# Designing a minibinder against Flavobacterium dihydrolipoamide dehydrogenase

This site posed a mixed chemical problem. Aromatic rings and prolines, which offer mostly nonpolar contact, lay among charged side chains and exposed backbone, much of it in loops. A binder had to cover the greasy parts without leaving the polar groups short of partners.

The target was dihydrolipoamide dehydrogenase from Flavobacterium, possibly a single domain of it: MKKLLFTLSILSVALFSSCEGDPGPAGPPGTNIESEVFEVNGTFTPANQYQVFYDLNPAIFASDNVLVYELSGVDNGLAIWKLLPQVYFPFGDDRIMQFNYDFTREDFSIFVDGNFDLTTTPDANTFFNNRVFRIVIIPGFFSRGVARPDHNNYYETIAGYGINDQNVTILPQKQR

The starting design was a 68-residue minibinder: RIRFIVMNEVILEFLEDPENAKAFIEYLKENLTPEQLEKYMEALAKELKKRGKEKVLKQLEEQLAKAQ

The two are predicted to dock like this:
């Protein structure tokens, strides 16, 4: 179950999903992933080694690319999406935490790395807890003819590839 | 099952160019068995006809025939 009911100010109200005060429904097991954009909620803990996994089912094609964006805020009702990796200095010193990701044709993962023992920060719950990401699949057959958008800009990217994000599919976490 | 690429308007315009249509057919052939490709093209043809995109469908069929 996706979290926080989308308020009118968040644009989370999907025509299919009636989001008054409630996040969109969690996808069932084996969720069809023909959508070009997916949304996930990840919580990073010592128990999961600060890494969460999601299935790509059906698998993407071998030359496809995966872009992952972190929800970093809301400005005038518009979500701010930042392309991973994203590096933070959360303690006011030289300690670094970053979100990063990797993928195969059949799954992807989002993980936290740092230059220090992450278990020394159990109280960094806002960094580790209920983090929202969007995943954009870029088909590999684009070889020319489409102006390459700036992938750092989520809205420019989806517009440049013709991607519709009004009915984003919510992915359940992969059981490990 | 196999992934079915969403035929949005940017992609449909892209596929009107013969070289881009060729690239798409090659992409499908590189990722699908001959049997899977046949089923993929049958499903794609139904979608394109329903949406009135016969020009794109004709282009793809021509490139598929050339790739045989």
């Amino acid at each position: 179950m996706k979290k926080l009911l989308f308020t009118l100010s968040i644009l989370s109200v999907a025509l299919f999903s009636s989001c008054e005060g409630d996040p969109g429904p969690a996808g069932p097991p084996g969720t069809n992933i023909e959508s070009e954009v997916f949304e996930v909620n990840g919580t990073f803990t010592p128990a999961n080694q600060y890494q969460v996994f999601y299935d790509l089912n059906p698998a993407i094609f071998a030359s496809d690319n995966v872009l992952v964006y972190e929800l970093s805020g809301v400005d005038n009702g518009l979500a701010i999406w930042k392309l991973l990796p994203q590096v933070y200095f959360p303690f006011g010193d030289d300690r670094i935490m970053q979100f990063n990701y990797d993928f195969t044709r059949e799954d992807f993962s989002i993980f936290v790395d740092g230059n220090f023992d992450l278990t020394t920060t159990p109280d960094a719950n806002t960094f580790f807890n209920n983090r929202v990401f969007r995943i954009v699949i870029i088909p590999g057959f684009f070889s020319r003819g489409v102006a390459r958008p700036d992938h750092n800009n989520y809205y420019e990217t989806i517009a440049g590839y013709g991607i519709n994000d009004q009915n984003v599919t919510i992915l359940p976490q992969k059981q490990r | 099952r196999i992934r079915f690429i969403v035929m949005n308007e940017v992609i449909l315009e892209f596929l009107e160019d013969p070289e881009n249509a060729k690239a798409f057919i090659e992409y499908l052939k590189e990722n699908l068995t001959p049997e899977q490709l046949e089923k993929y093209m049958e499903a794609l043809a139904k979608e394109l006809k329903k949406r009135g995109k016969e020009k794109v469908l004709k282009q793809l069929e021509e490139q598929l025939a050339k790739a045989q």

Every complex described here was modelled, and every outcome was computed from those models rather than measured. Each mutant was compared with the parent sequence, meaning the best design up to that point. All swaps were in the binder.

## I5M+I11P+E19K+N31Y

This mutant gave a large predicted loss and could not be placed reliably on the target. In the parent sequence, I5 and I11 had lain against target F141, with I11 also reaching F142, while E19 grazed target R144. N31 had touched target F61 and hydrogen-bonded to the backbone of A62. Proline may have disrupted the first helix, and tyrosine may not have replaced the amide's bond, but no swap could be blamed individually.

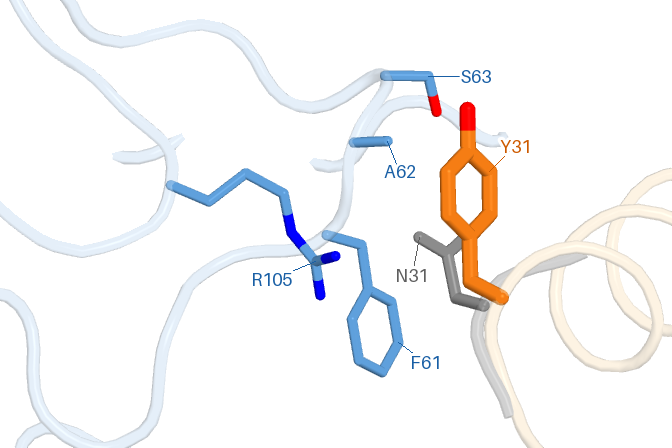
N31Y laid onto the earlier pose near target F61, A62, S63 and R105, with the old side chain gray, the new one orange and target residues blue. Throughout, dashed lines are the polar contacts of just the one model drawn; some don't hold up in repeat predictions, and the text doesn't count them.

## R1E

R1E was predicted to bind better and became the parent sequence. Arginine and glutamate alike only brushed target P58 from the binder's N-terminal loop, so the contacts did not explain the benefit of this charge reversal.

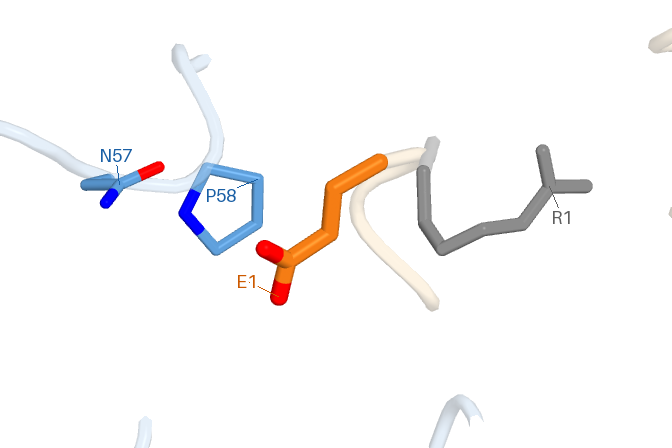
R1E beside target N57 and P58.

## I11V

The predicted effect of I11V was neutral, and the swap was not kept. Valine, one carbon shorter, preserved the first helix's contact with target F141 and F142, while binder I5 picked up target P139. Either branched hydrophobic residue appeared to suit these rings.

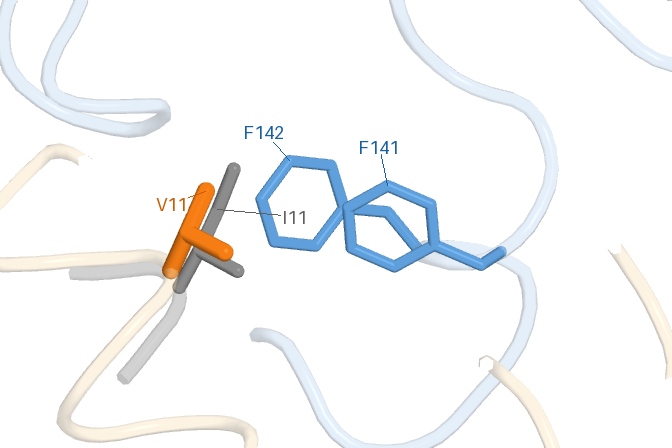
I11V with target F141 and F142.

## F4Y+F24V+E26I+Y27N

These swaps were computed to be strongly unfavorable, leaving no dependable model of the complex. F4 had rested on target P29, and E26 had no stable partner. In the second helix, F24 had met target F141, while Y27 had lain among target F61, D64, P139, G140 and F141, hydrogen-bonding to D64. Removing both rings plausibly stripped away much of the nonpolar contact, although their effects were not separated from the others.

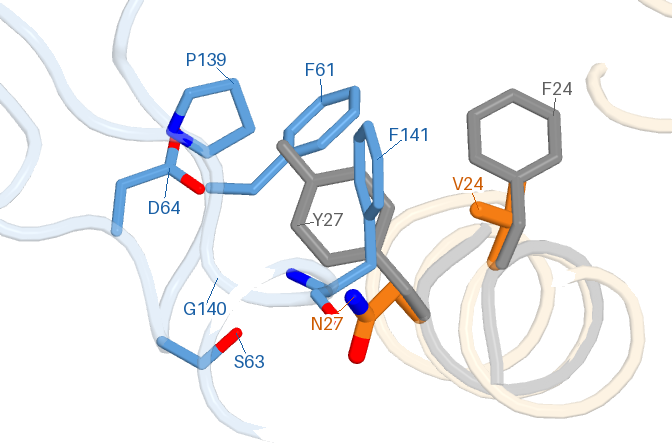
Y27N and F24V laid onto the earlier pose, with target F61, S63, D64 and P139 to F141.

## F24L+Y27L+N31W+E47K

The modelled interaction got much weaker, again without a trustworthy binding arrangement. Leucine kept positions 24 and 27 hydrophobic, but offered neither a flat ring for target F141 nor a hydroxyl for target D64. Tryptophan put a bulky group where N31 had bonded to the target backbone, and E47 had made no lasting contact. Hydrophobicity alone may have been insufficient along this helix, though the combination left the cause open.

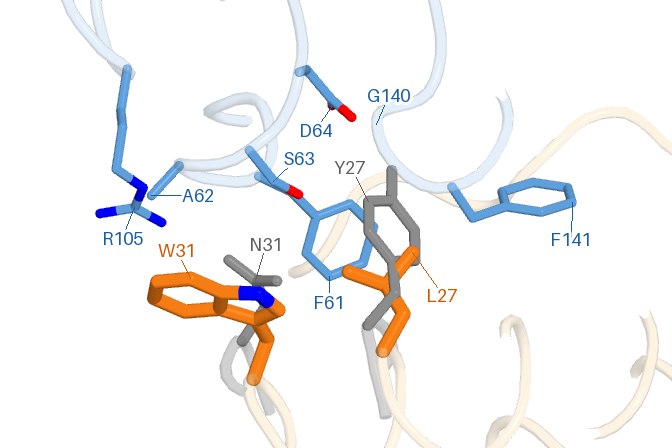
Y27L and N31W near target F61 to D64, R105, G140 and F141.

## A23I

A23I produced a predicted loss. In the second helix, alanine had touched target R144, and isoleucine reached F141 as well. Binder I5 also gained target P139, and binder E30 formed a salt bridge with target R144. These added contacts did not account for the decline, and the swap was dropped.

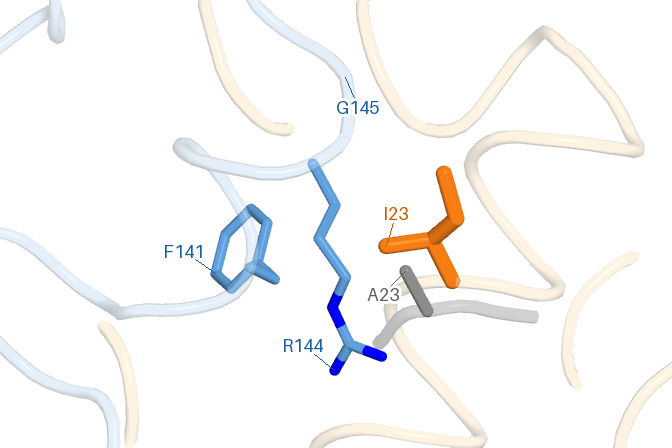
A23I near target F141, R144 and G145.

## F4M

The predicted binding was essentially unchanged with F4M, which was not retained. The loop's phenylalanine had leaned on target P29, whereas methionine only skimmed T31, and binder I5 gained target P139. The ring at position 4 therefore seemed dispensable in this background.

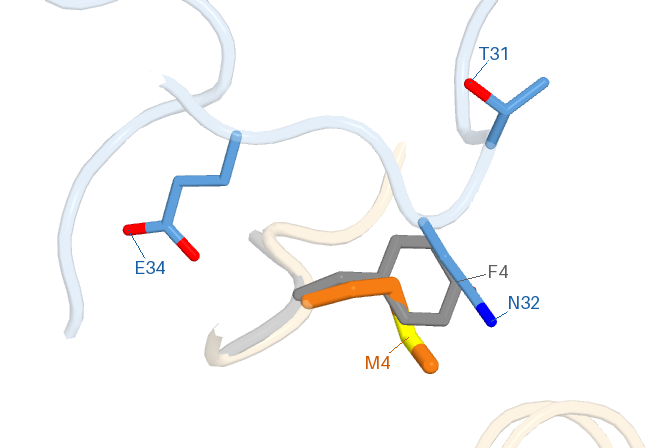
F4M, with the old binder laid onto the new pose, near target T31, N32 and E34.

## E13K+L15V+N20G+A23I

Together these swaps gave a predicted gain, and all four entered the parent sequence. Positions 13, 15 and 20 had no persistent target contact before or after, and I23, like alanine, lay against target R144. Binder I5 moved from target F141 to P139, binder F14 lost target F142, and binder Y27 no longer rested against target D64, though their hydrogen bond survived.

Since A23I alone had been unfavorable, its companions may have changed how the helices sat. The contacts did not identify which swap helped.

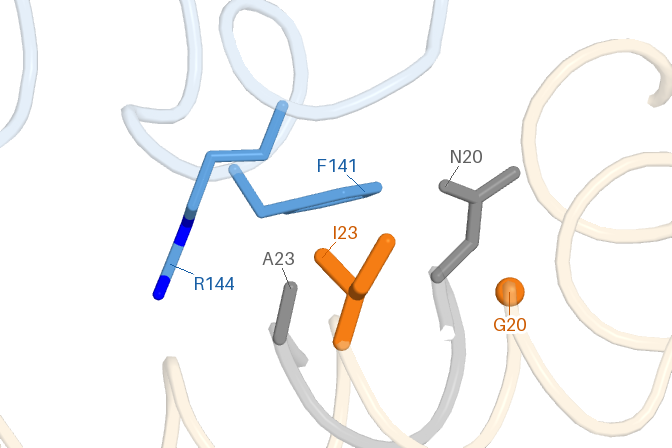
A23I and N20G, with target F141 and R144.

## R3H

R3H was predicted to bind worse. From the N-terminal loop, arginine had stretched across target P58, I60, F61 and I137. Histidine retained only I60 and F61, and a new hydrogen bond from binder N31 to target S63 did not compensate. Arginine's length probably mattered, since its methylene chain can lie along nonpolar groups beyond the reach of a compact ring.

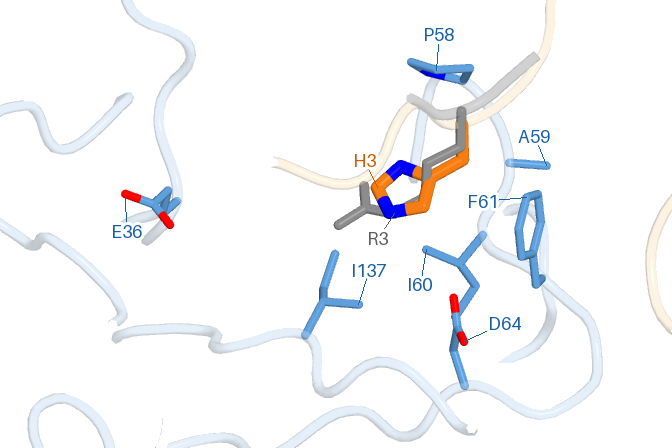
R3H among target E36, P58 to F61, D64 and I137.

## N8M

The predicted effect of N8M was strongly negative. Asparagine, just ahead of the first helix, had sat against target G162 and hydrogen-bonded to the backbone of Y161 and G162. Methionine could not make equivalent bonds and found no stable contact.

The binder shifted, losing its contacts with target P58 through E1, F61 through R3 and P139 through I5. New ones from binder M7, V10 and N31 to target P139, F142 and S63, respectively, did not offset this. The amide had apparently helped hold the binder in register.

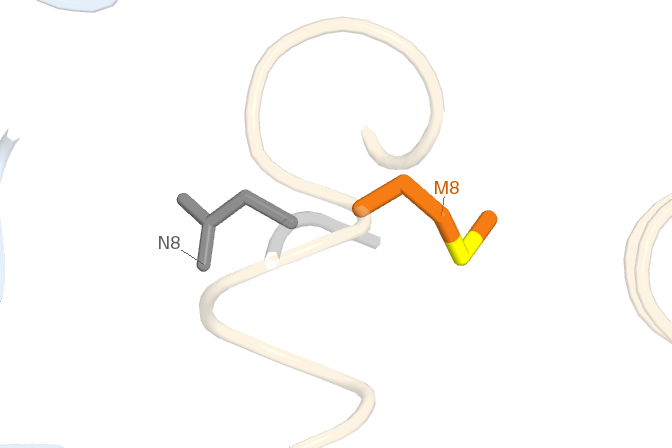
N8M, with the old binder laid onto the new pose and no target residue close enough to be drawn.

## E30D

E30D was computed to be roughly neutral and was not adopted. Glutamate in the second helix had only grazed target R144, and the shorter aspartate had no consistent contact, so there was seemingly little to lose.

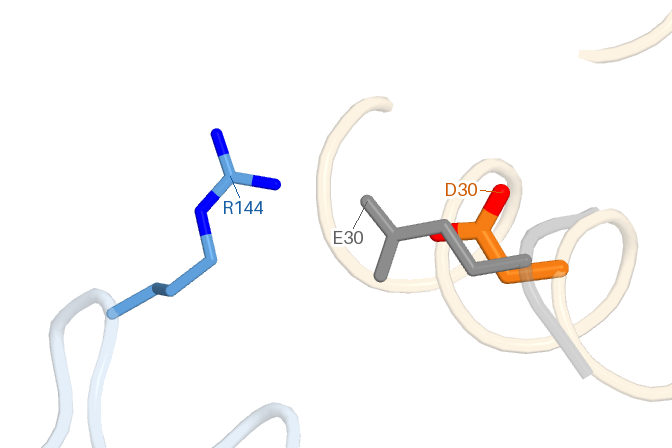
E30D near target R144.

## I23R

With I23R, the modelled interaction got weaker. Arginine kept isoleucine's contact with target R144 and added a hydrogen bond to its backbone. Binder I5, V10 and Y27 gained target F141, F142 and D64, respectively, while binder F14 lost target G145. Bringing two positive side chains together may have cost more than the new bond returned.

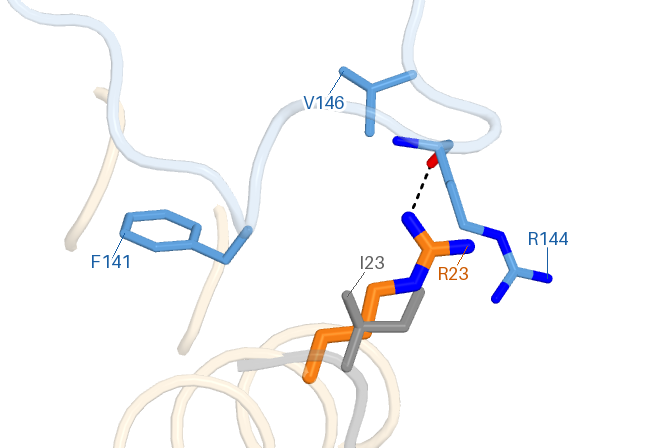
I23R near target F141, R144 and V146.

## E1L

E1L brought no appreciable predicted gain or loss, so glutamate stayed. Both side chains lay against target P58, suggesting that this terminal position did not require a negative charge.

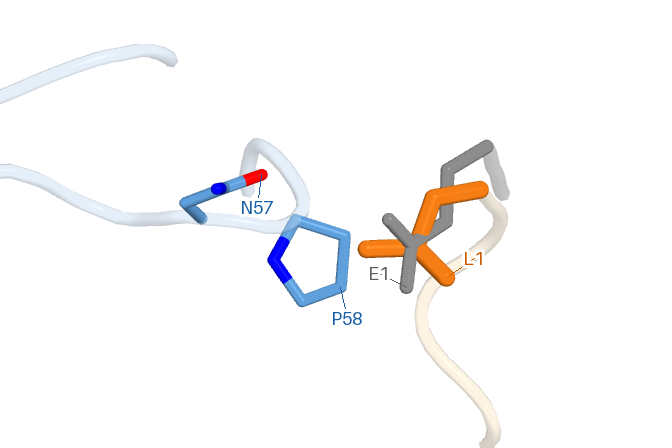
E1L beside target N57 and P58.

## R3A

R3A was predicted to bind far worse. Alanine touched only target F61, giving up P58, I60 and I137. The binder moved, and its E1 also lost target P58, although its N31 gained hydrogen bonds to the side chain and backbone of target S63. Arginine, histidine and alanine thus formed a series in which predicted binding fell as the side chain shortened, consistent with a need for reach.

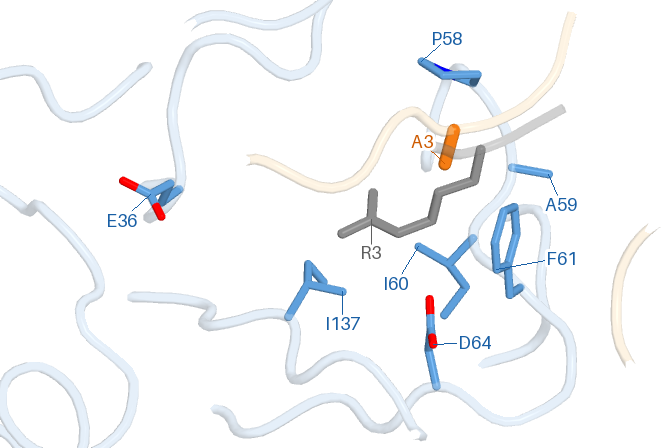
R3A among target E36, P58 to F61, D64 and I137.

## I2V+V6A+Y27F+E30D

This combination was computed to be highly unfavorable. F27 kept target F61, G140 and F141 and added R144, but lost P139 and, lacking a hydroxyl, the hydrogen bond to D64. V6 had covered target E34 and E36, whereas alanine scarcely reached E36. V2 traded a faint touch on target P58 for F61, which binder R3 lost, and D30 formed a salt bridge with target R144.

E30D alone had been neutral, so the missing hydroxyl and the shortened position 6 were plausible causes, but neither was isolated.

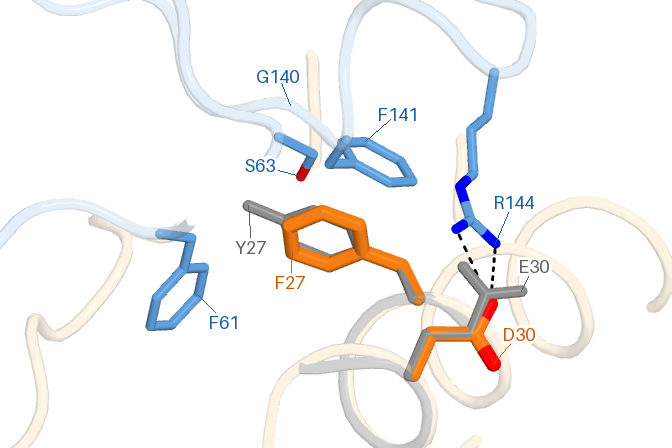
Y27F and E30D, with the old binder laid onto the new pose, near target F61, S63, G140, F141 and R144.

## I11V

In the current parent sequence, I11V had a positive predicted effect and was kept. Valine again held target F141 and F142. Elsewhere, binder F4 gained target G27, I5 regained F141 and A43 reached P28, while binder E1 and Y27 lost target P58 and P139, respectively. The smaller side chain may have let the binder settle differently. Because the same swap had been neutral earlier, its benefit appeared to depend on the intervening changes.

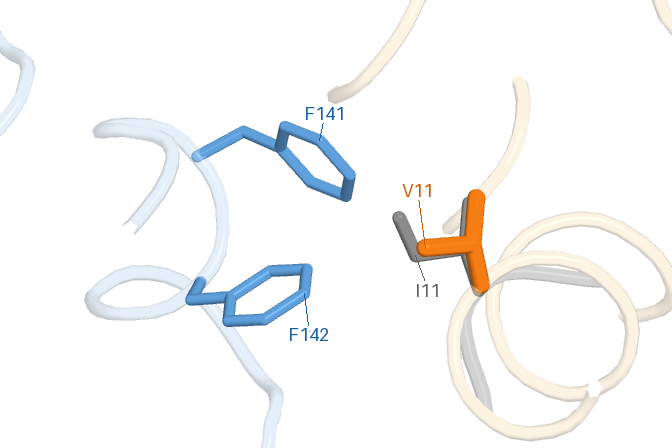
I11V against target F141 and F142.

## The resulting design

The best design carried R1E+I11V+E13K+L15V+N20G+A23I, with a large predicted gain over the start and a confidently modelled interface.

Its sequence was: EIRFIVMNEVVLKFVEDPEGAKIFIEYLKENLTPEQLEKYMEALAKELKKRGKEKVLKQLEEQLAKAQ

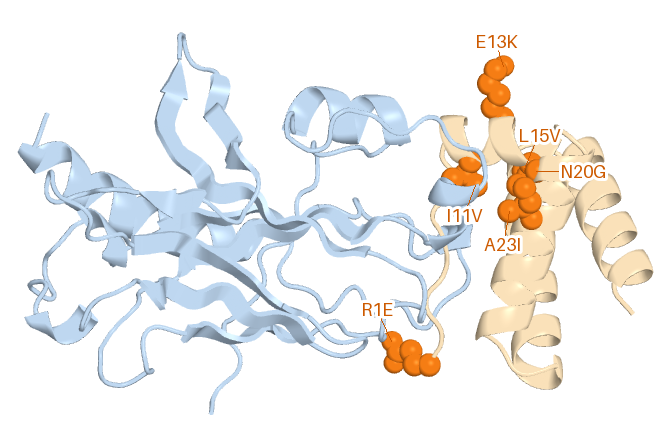
The whole final complex, with the target pale blue, the binder pale orange and side chains that differ from the start as orange spheres.

## What this target wants from a binder

The predictions favored hydrophobic cover around two target rings. Binder I5, V11, F14, F24 and Y27 surrounded target F141, while binder R3, I5, Y27, N31 and L32 met target F61. At position 11 a branched nonpolar residue served, with valine preferred in the later background.

The clearest single-swap evidence favored a long side chain at position 3, where arginine spanned the target's nonpolar loop surface, and asparagine at position 8, bonded to the backbone of target Y161 and G162. Evidence from combined swaps also supported keeping F24, the ring and hydroxyl of Y27 for target D64, and the amide of N31 for the backbone of target A62. Positions 1, 4 and 30 tolerated some variation.

The predictions argued against shortening position 3, making position 8 nonpolar, placing arginine at position 23 beside target R144 and, less conclusively, putting proline in the first helix. Extra contacts or a new salt bridge did not by themselves improve predicted binding, and a swap's value could change with the sequence around it.